# Designing a minibinder against a class I SAM-dependent methyltransferase

Target, a class I SAM-dependent methyltransferase from Alphaproteobacteria: MSERHERSAVGSGTRNVRSWEGSMRSDQELFAKGLATYQKVVAANYMAHREVYGVLRQVLLDEASNGFVFADLACGTAPGSAAALAGSNVARYIGIDISQPSLDAAKEALAPLSCPVELRCGDFVAAIDYWKGPLDVVWIGQSLHHLLAPDKGIFMGKIRDLLPRDGLFLIWEPTRLEGEDREGWLERFHQMRPEWASISDEEFAAFESHCRASDYAETAATWIGMGRDAGFRTADELMMVPNRLARVYRFRH

Starting binder: MELTFEEIKRIFRSNSEAYFVFQIAYSLKLKEPGNPESLSDDELIRFALRVLKQFEEDQKKGR

Modelled complex:
């Protein structure tokens, strides 16, 4: 064999320059797949976004003061909050997110609101530390678990201190059933596979693998207990989502 | 060093959508043939930052 094609490709650091079929996907392709997977999950309502923001809407209509100031911490692109606030008595929306492009999209989603909309690019922990002005309702959708354990209690206490006596602190978080351990919650997640038909086995396994690696689910007693330990006198579960993997909680003075 | 979890939390703390996209993409990355079973701390932080940048670029295109 006269080295015809292998010798010319033998530049140092070069082996067979590619595998074909079944080759590794690039980081860009993995991002695109991850994004598409997430978008399918949201569009199909697999995490019950529609139901959760329906509960938020009902709470705001029934319990929020006339002319309330609403803070959306880690608001993202805010389509759920926009829907929940439509036609409400909200006097000012304040959204906080680290991603300016997400806030730019949130501005469009929130444009139908008749109140001032203020969007702040930054860390919501810092925003709470330096908060100025009225604050009547605080909403956090599936972002509180990103705080370190000692910081969660301190943070919830800071929110309590900023809220008036009739203020509302509302969260949406993964939750275990009574008596269910972590493996039980993960098994219930696994059993969702047939209902998540819009994504592939690979996509579901990837989502499931990160749920398994993370400590997202606490019991309802633990979520309520954290609020009471932070100094809220009233802590209630408002809703268990239809697939029973998450719940909405309300904390008050 | 072991500040990796703190840095990952900080990168995505205020954007849960980007965090979910990162979680899915990272799980897929670890399953690619020929990839290591885990990334070094430095590689993981760089991957997270790339995902966030790509997510933000995608948000700009969607407007």
């Amino acid at each position: 064999m006269s080295e015809r094609h292998e010798r010319s490709a033998v530049g140092s650091g070069t082996r067979n320059v590619r595998s074909w079929e079944g080759s590794m996907r690039s980081d860009q392709e993995l991002f695109a797949k991850g994004l598409a997977t997430y978008q399918k999950v949201v569009a199909a309502n697999y995490m019950a976004h529609r139901e959760v923001y329906g509960v938020l809407r009902q709470v705001l209509l029934d319990e929020a003061s006339n002319g309330f100031v609403f803070a959306d911490l880690a608001c993202g692109t805010a389509p759920g909050s926009a829907a929940a606030l439509a036609g409400s008595n909200v006097a000012r929306y304040i959204g906080i997110d680290i991603s300016q492009p997400s806030l730019d999209a949130a501005k469009e989603a929130l444009a139908p609101l008749s109140c001032p909309v203020e969007l702040r690019c930054g860390d919501f922990v810092a925003a709470i530390d330096y908060w100025k002005g009225p604050l009547d309702v605080v909403w956090i959708g599936q972002s509180l678990h990103h705080l370190l354990a000692p910081d969660k209690g301190i943070f919830m206490g800071k929110i309590r201190d900023l809220l008036p006596r009739d203020g509302l602190f509302l969260i949406w978080e993964p939750t275990r059933l009574e008596g269910e351990d972590r493996e039980g919650w993960l098994e219930r997640f696994h059993q969702m596979r047939p209902e998540w038909a819009s994504i592939s086995d690979e996509e579901f396994a990837a989502f499931e693998s990160h749920c398994r690696a993370s400590d997202y689910a606490e019991t309802a007693a633990t979520w309520i207990g954290m609020g009471r330990d932070a100094g809220f006198r009233t802590a209630d579960e408002l809703m268990m989502v239809p697939n029973r993997l998450a719940r909405v909680y309300r904390f008050r003075h | 060093m072991e500040l990796t979890f703190e840095e990952i939390k900080r990168i995505f703390r205020s954007n849960s959508e980007a965090y979910f996209v990162f979680q899915i993409a990272y799980s897929l990355k670890l399953k690619e043939p020929g990839n290591p079973e885990s990334l070094s701390d430095d590689e993981l932080i760089r991957f997270a930052l790339r995902v966030l940048k790509q997510f933000e670029e995608d948000q700009k295109k969607g407007r």

All structures and outcomes here are computed predictions, not laboratory measurements.

## Candidate 1

The starting binder, our first parent, takes E6->L, K9->R, K29->N and Q59->M. Predicted affinity is much lower, and the model cannot place the binder reliably. In the parent, K29 forms a salt bridge with target D27, which neutral asparagine cannot keep. That loss may matter, but four simultaneous swaps obscure the cause.

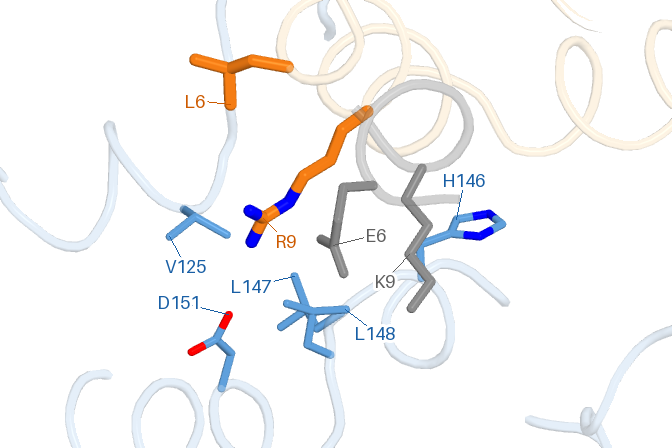
K9->R and E6->L overlaid on the parent's pose near target H146 and L148, with old side chains gray, new ones orange and target residues blue. Dashes in these pictures mark polar contacts in a single prediction; some don't hold up in repeat predictions, and the text doesn't count them.

## Candidate 2

With F20->M, S27->A, L28->F and F55->Y, predicted binding is improved, giving a new parent. On helix 2, flexible M20 keeps target Y38 and F207 and adds M47 and H210. The larger F28 additionally reaches target E203, while A27 stays against target A206 without serine's hydrogen bond. Y55 keeps target F31 but loses L35. Broader packing by helix 2 plausibly outweighs the losses.

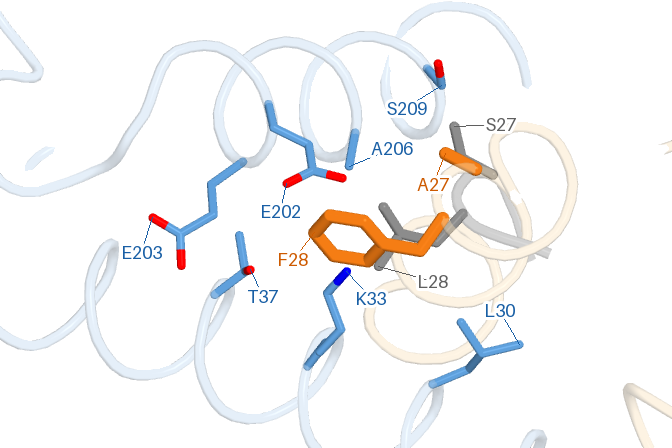
L28->F and S27->A beside target K33, E202, E203 and A206.

## Candidate 3

Q23->N and F47->L reduce predicted binding. N23 hydrogen-bonds to target H210 rather than S214. On helix 3, F47 rests against target D27 and L30, whereas the smaller leucine only grazes D27, a possible source of the decline.

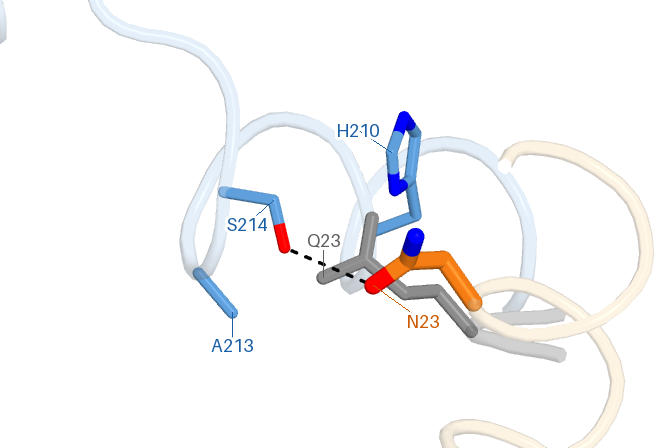
Q23->N near target H210, A213 and S214.

## Candidate 4

After R13->D, A25->L and K60->Y, the design is far less likely to bind, by the model, and no dependable complex emerges. The parent's A25 lies against target L30, K60 meets target P101, and R13 has no lasting partner. Crowding or the charge reversal could be responsible.

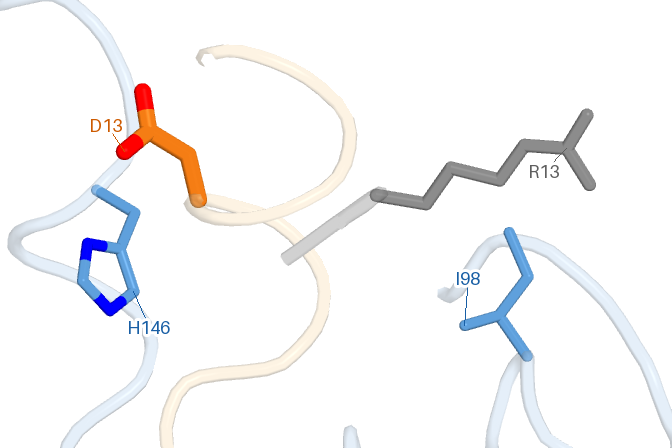
R13->D overlaid on the parent's pose near target I98 and H146.

## Candidate 5

V21->S and Q59->Y sharply lower predicted affinity, leaving the binder's placement uncertain. V21 nestles among target F31, G34, L35 and Y38, a nonpolar patch probably ill suited to serine. Replacing Q59 may also cost its hydrogen bond to target S102.

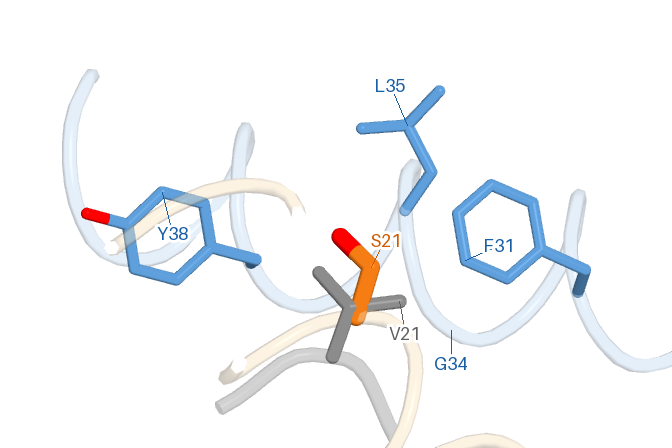
V21->S among target F31, G34, L35 and Y38.

## Candidate 6

For P33->L with V51->I, predicted affinity is higher, and both swaps carry forward. Isoleucine's extra carbon turns a glancing touch on target F31 into steady packing. Binder position 33 has no stable contact either way, although nearby K31 gains a salt bridge to target E202. Either gain could contribute.

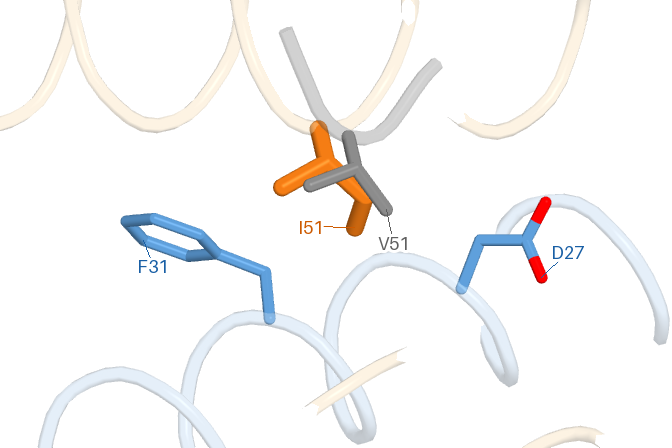
V51->I beside target D27 and F31.

## Candidate 7

Combining Q23->N, R50->L and Q54->L improves predicted binding, so this becomes the parent. N23 adds a hydrogen bond to target H210, and binder E17 gains one to target Y38. L50 keeps target D27 but loses M24. L54 retains target Q28 and F31, whose ring may prefer a nonpolar neighbor. Q23->N also appears in candidate 3: one swap can accompany opposite outcomes.

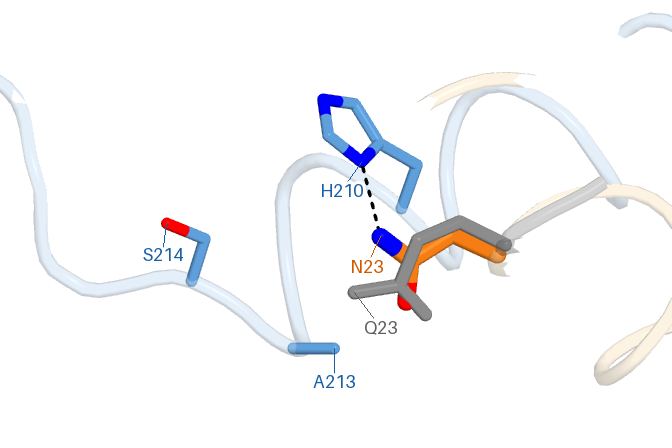
Q23->N alongside target H210, A213 and S214.

## Candidate 8

The swaps are E17->D, Y19->K, F28->A and Y55->L. Predicted binding is greatly reduced, with no trustworthy pose. Three aromatic rings disappear: Y19 from target H146 and H210, Y55 from target F31, and F28 from target K33, G34, E202, E203 and A206. Alanine could hardly cover that last patch, though no single swap can be blamed.

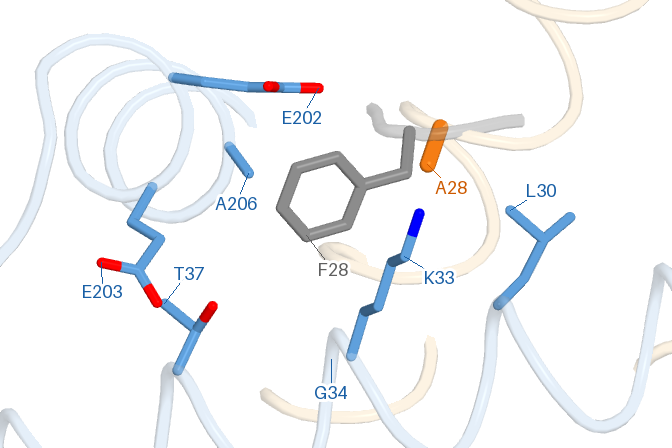
F28->A amid target K33, G34, E202, E203 and A206.

## Candidate 9

F12->L, A25->R and Q59->M give much lower predicted affinity, and the model settles on no clear arrangement. The parent's A25 brushes target L30, F31 and G34, where a long, charged arginine may not fit. Binder F12 has no persistent target contact, but could support the fold.

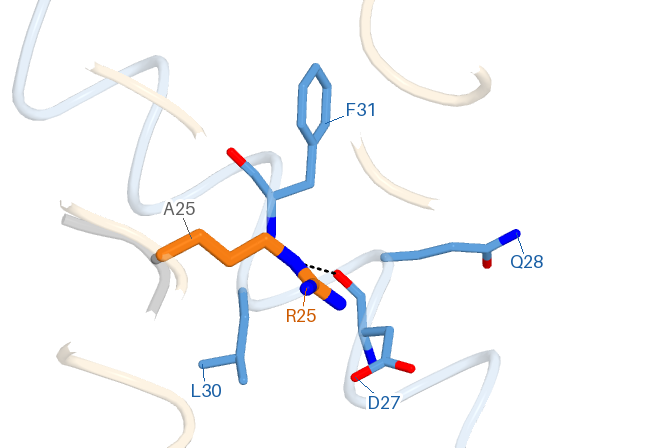
A25->R near target D27, Q28, L30 and F31.

## Candidate 10

M20->L and N23->D leave predicted binding essentially unchanged, and the parent stays. Like methionine, L20 touches target Y38, M47, F207 and H210, suggesting that either aliphatic chain fits. D23 adds a hydrogen bond to target S214 without evident net benefit.

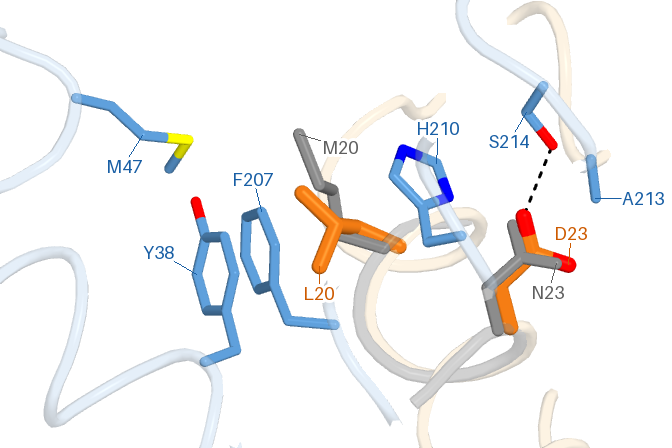
M20->L and N23->D with target Y38, M47, F207, H210 and S214.

## Candidate 11

With V21->I, N23->E and Q59->M, the design is more likely to bind, by the model, and replaces the parent. I21 keeps target F31, L35 and Y38, perhaps filling that hydrophobic patch better. E23 touches target H210 but loses the hydrogen bond. M59 stays on target P101, and binder Y55 gains a hydrogen bond to target S102. Thus Q59->M, shared with candidates 1 and 9, is tolerated here.

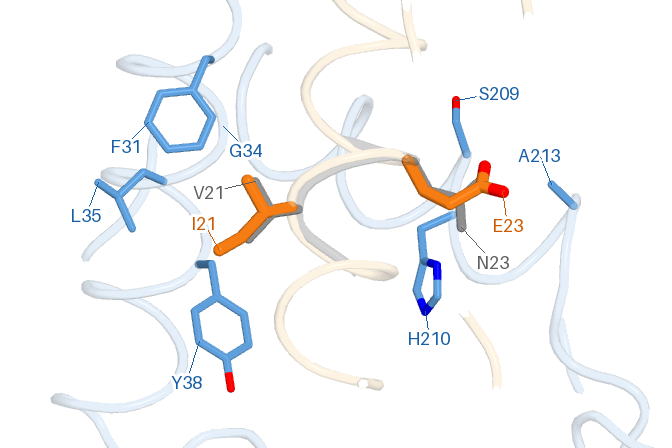
V21->I and N23->E near target F31, L35, Y38 and H210.

## Candidate 12

Pairing A25->L with F28->L strongly reduces predicted binding. L25 presses against target L30, F31 and G34, while L28 trades target E203 for L30. Farther away, binder S14 and S16 lose hydrogen bonds to target D123 and Q142. Added bulk at 25 may shift the binder, and losing the ring may hurt too.

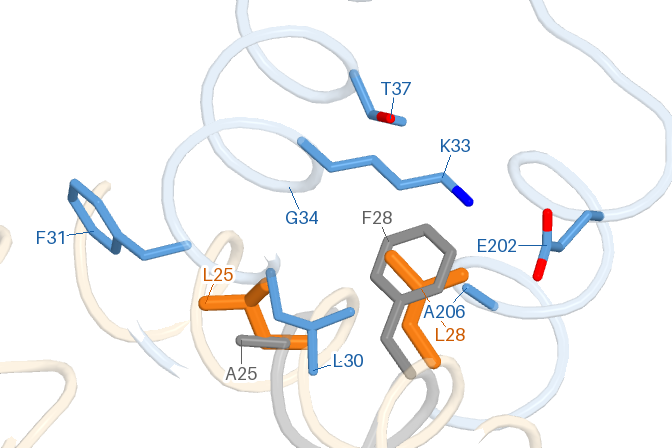
F28->L and A25->L beside target L30, F31, K33 and A206.

## Candidate 13

Following E32->P and R63->K, predicted affinity is lower. The terminal K63 finds target D104, but P32 loses glutamate's hydrogen bond to target S26. Proline also lacks a backbone NH and may disturb helix 2, outweighing any relief from removing a negative charge near target D27.

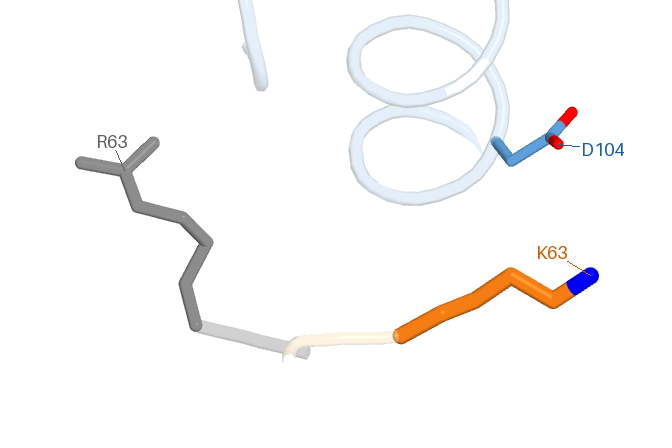
R63->K near target D104, with the parent overlaid on the new pose.

## Candidate 14

I11->V and L54->I make the design less likely to bind, by the model. V11 still meets target I98, and I54 still meets target Q28 and F31. The contacts do not explain this decline.

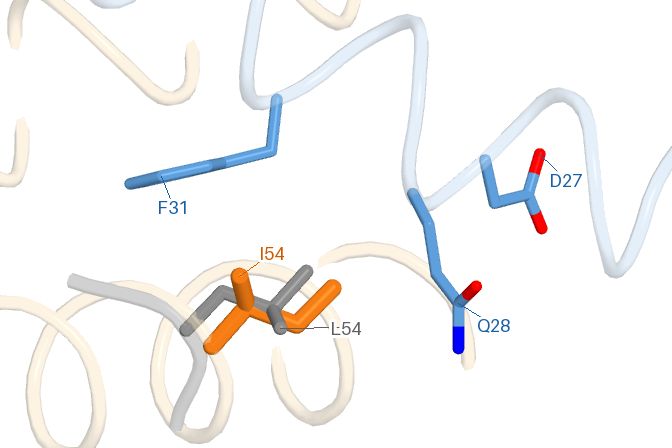
L54->I next to target D27, Q28 and F31.

## Candidate 15

S14->G and Y19->A improve predicted binding and are kept. In the loop, S14's hydrogen bond to target D123 gives way to a backbone-to-backbone bond with target I98, perhaps allowed by glycine's flexibility. A19 largely withdraws from target H146, while helix 1 gains contacts: K9 with target H146 and Y216, and E6 with target L148. Removing the tyrosine may make room for them.

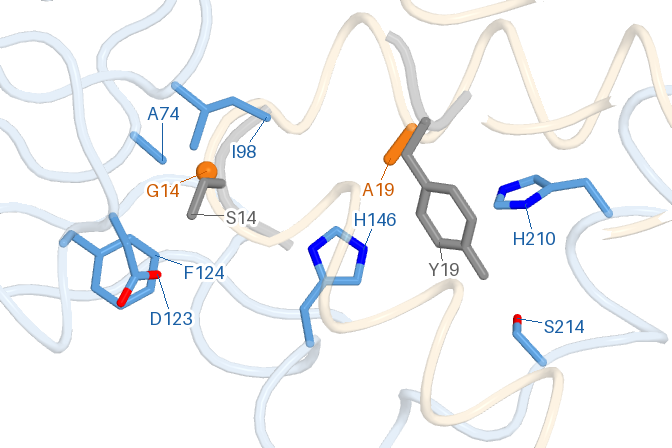
S14->G and Y19->A with target I98, D123, H146 and S214.

## What the target wants

Candidate 15 is the best overall, with much higher predicted affinity than the start.

Final binder: MELTFEEIKRIFRGNSEAAMIFEIAYAFKLKELGNPESLSDDELIRFALLILKLYEEDMKKGR

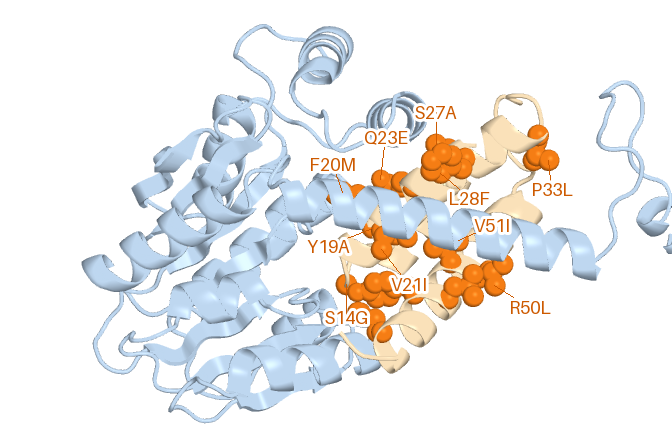
The final complex, with the target pale blue, the binder pale orange and side chains changed from the start as orange spheres.

The predictions favor a hydrophobic face on binder helix 2: methionine or leucine at 20 against target Y38, M47 and F207, isoleucines at 21 and 24 around target G34 and Y38, and phenylalanine at 28 between target K33 and A206. On helix 3, they favor I51, L54 and Y55 covering target F31.

Polar contacts surround this core. Binder R13, K29 and K31 pair with target D123, D27 and E202, respectively, while G14, N15 and E32 hydrogen-bond to target I98, D97 and S26. Binder position 23 accepts several polar side chains beside target H210, and a small residue at 19 works alongside G14.

The predictions disfavor designs with serine at binder position 21, bulk at 25, a smaller side chain at 28 or 47, or proline at 32. Because every candidate combines swaps, each of these preferences remains an inference.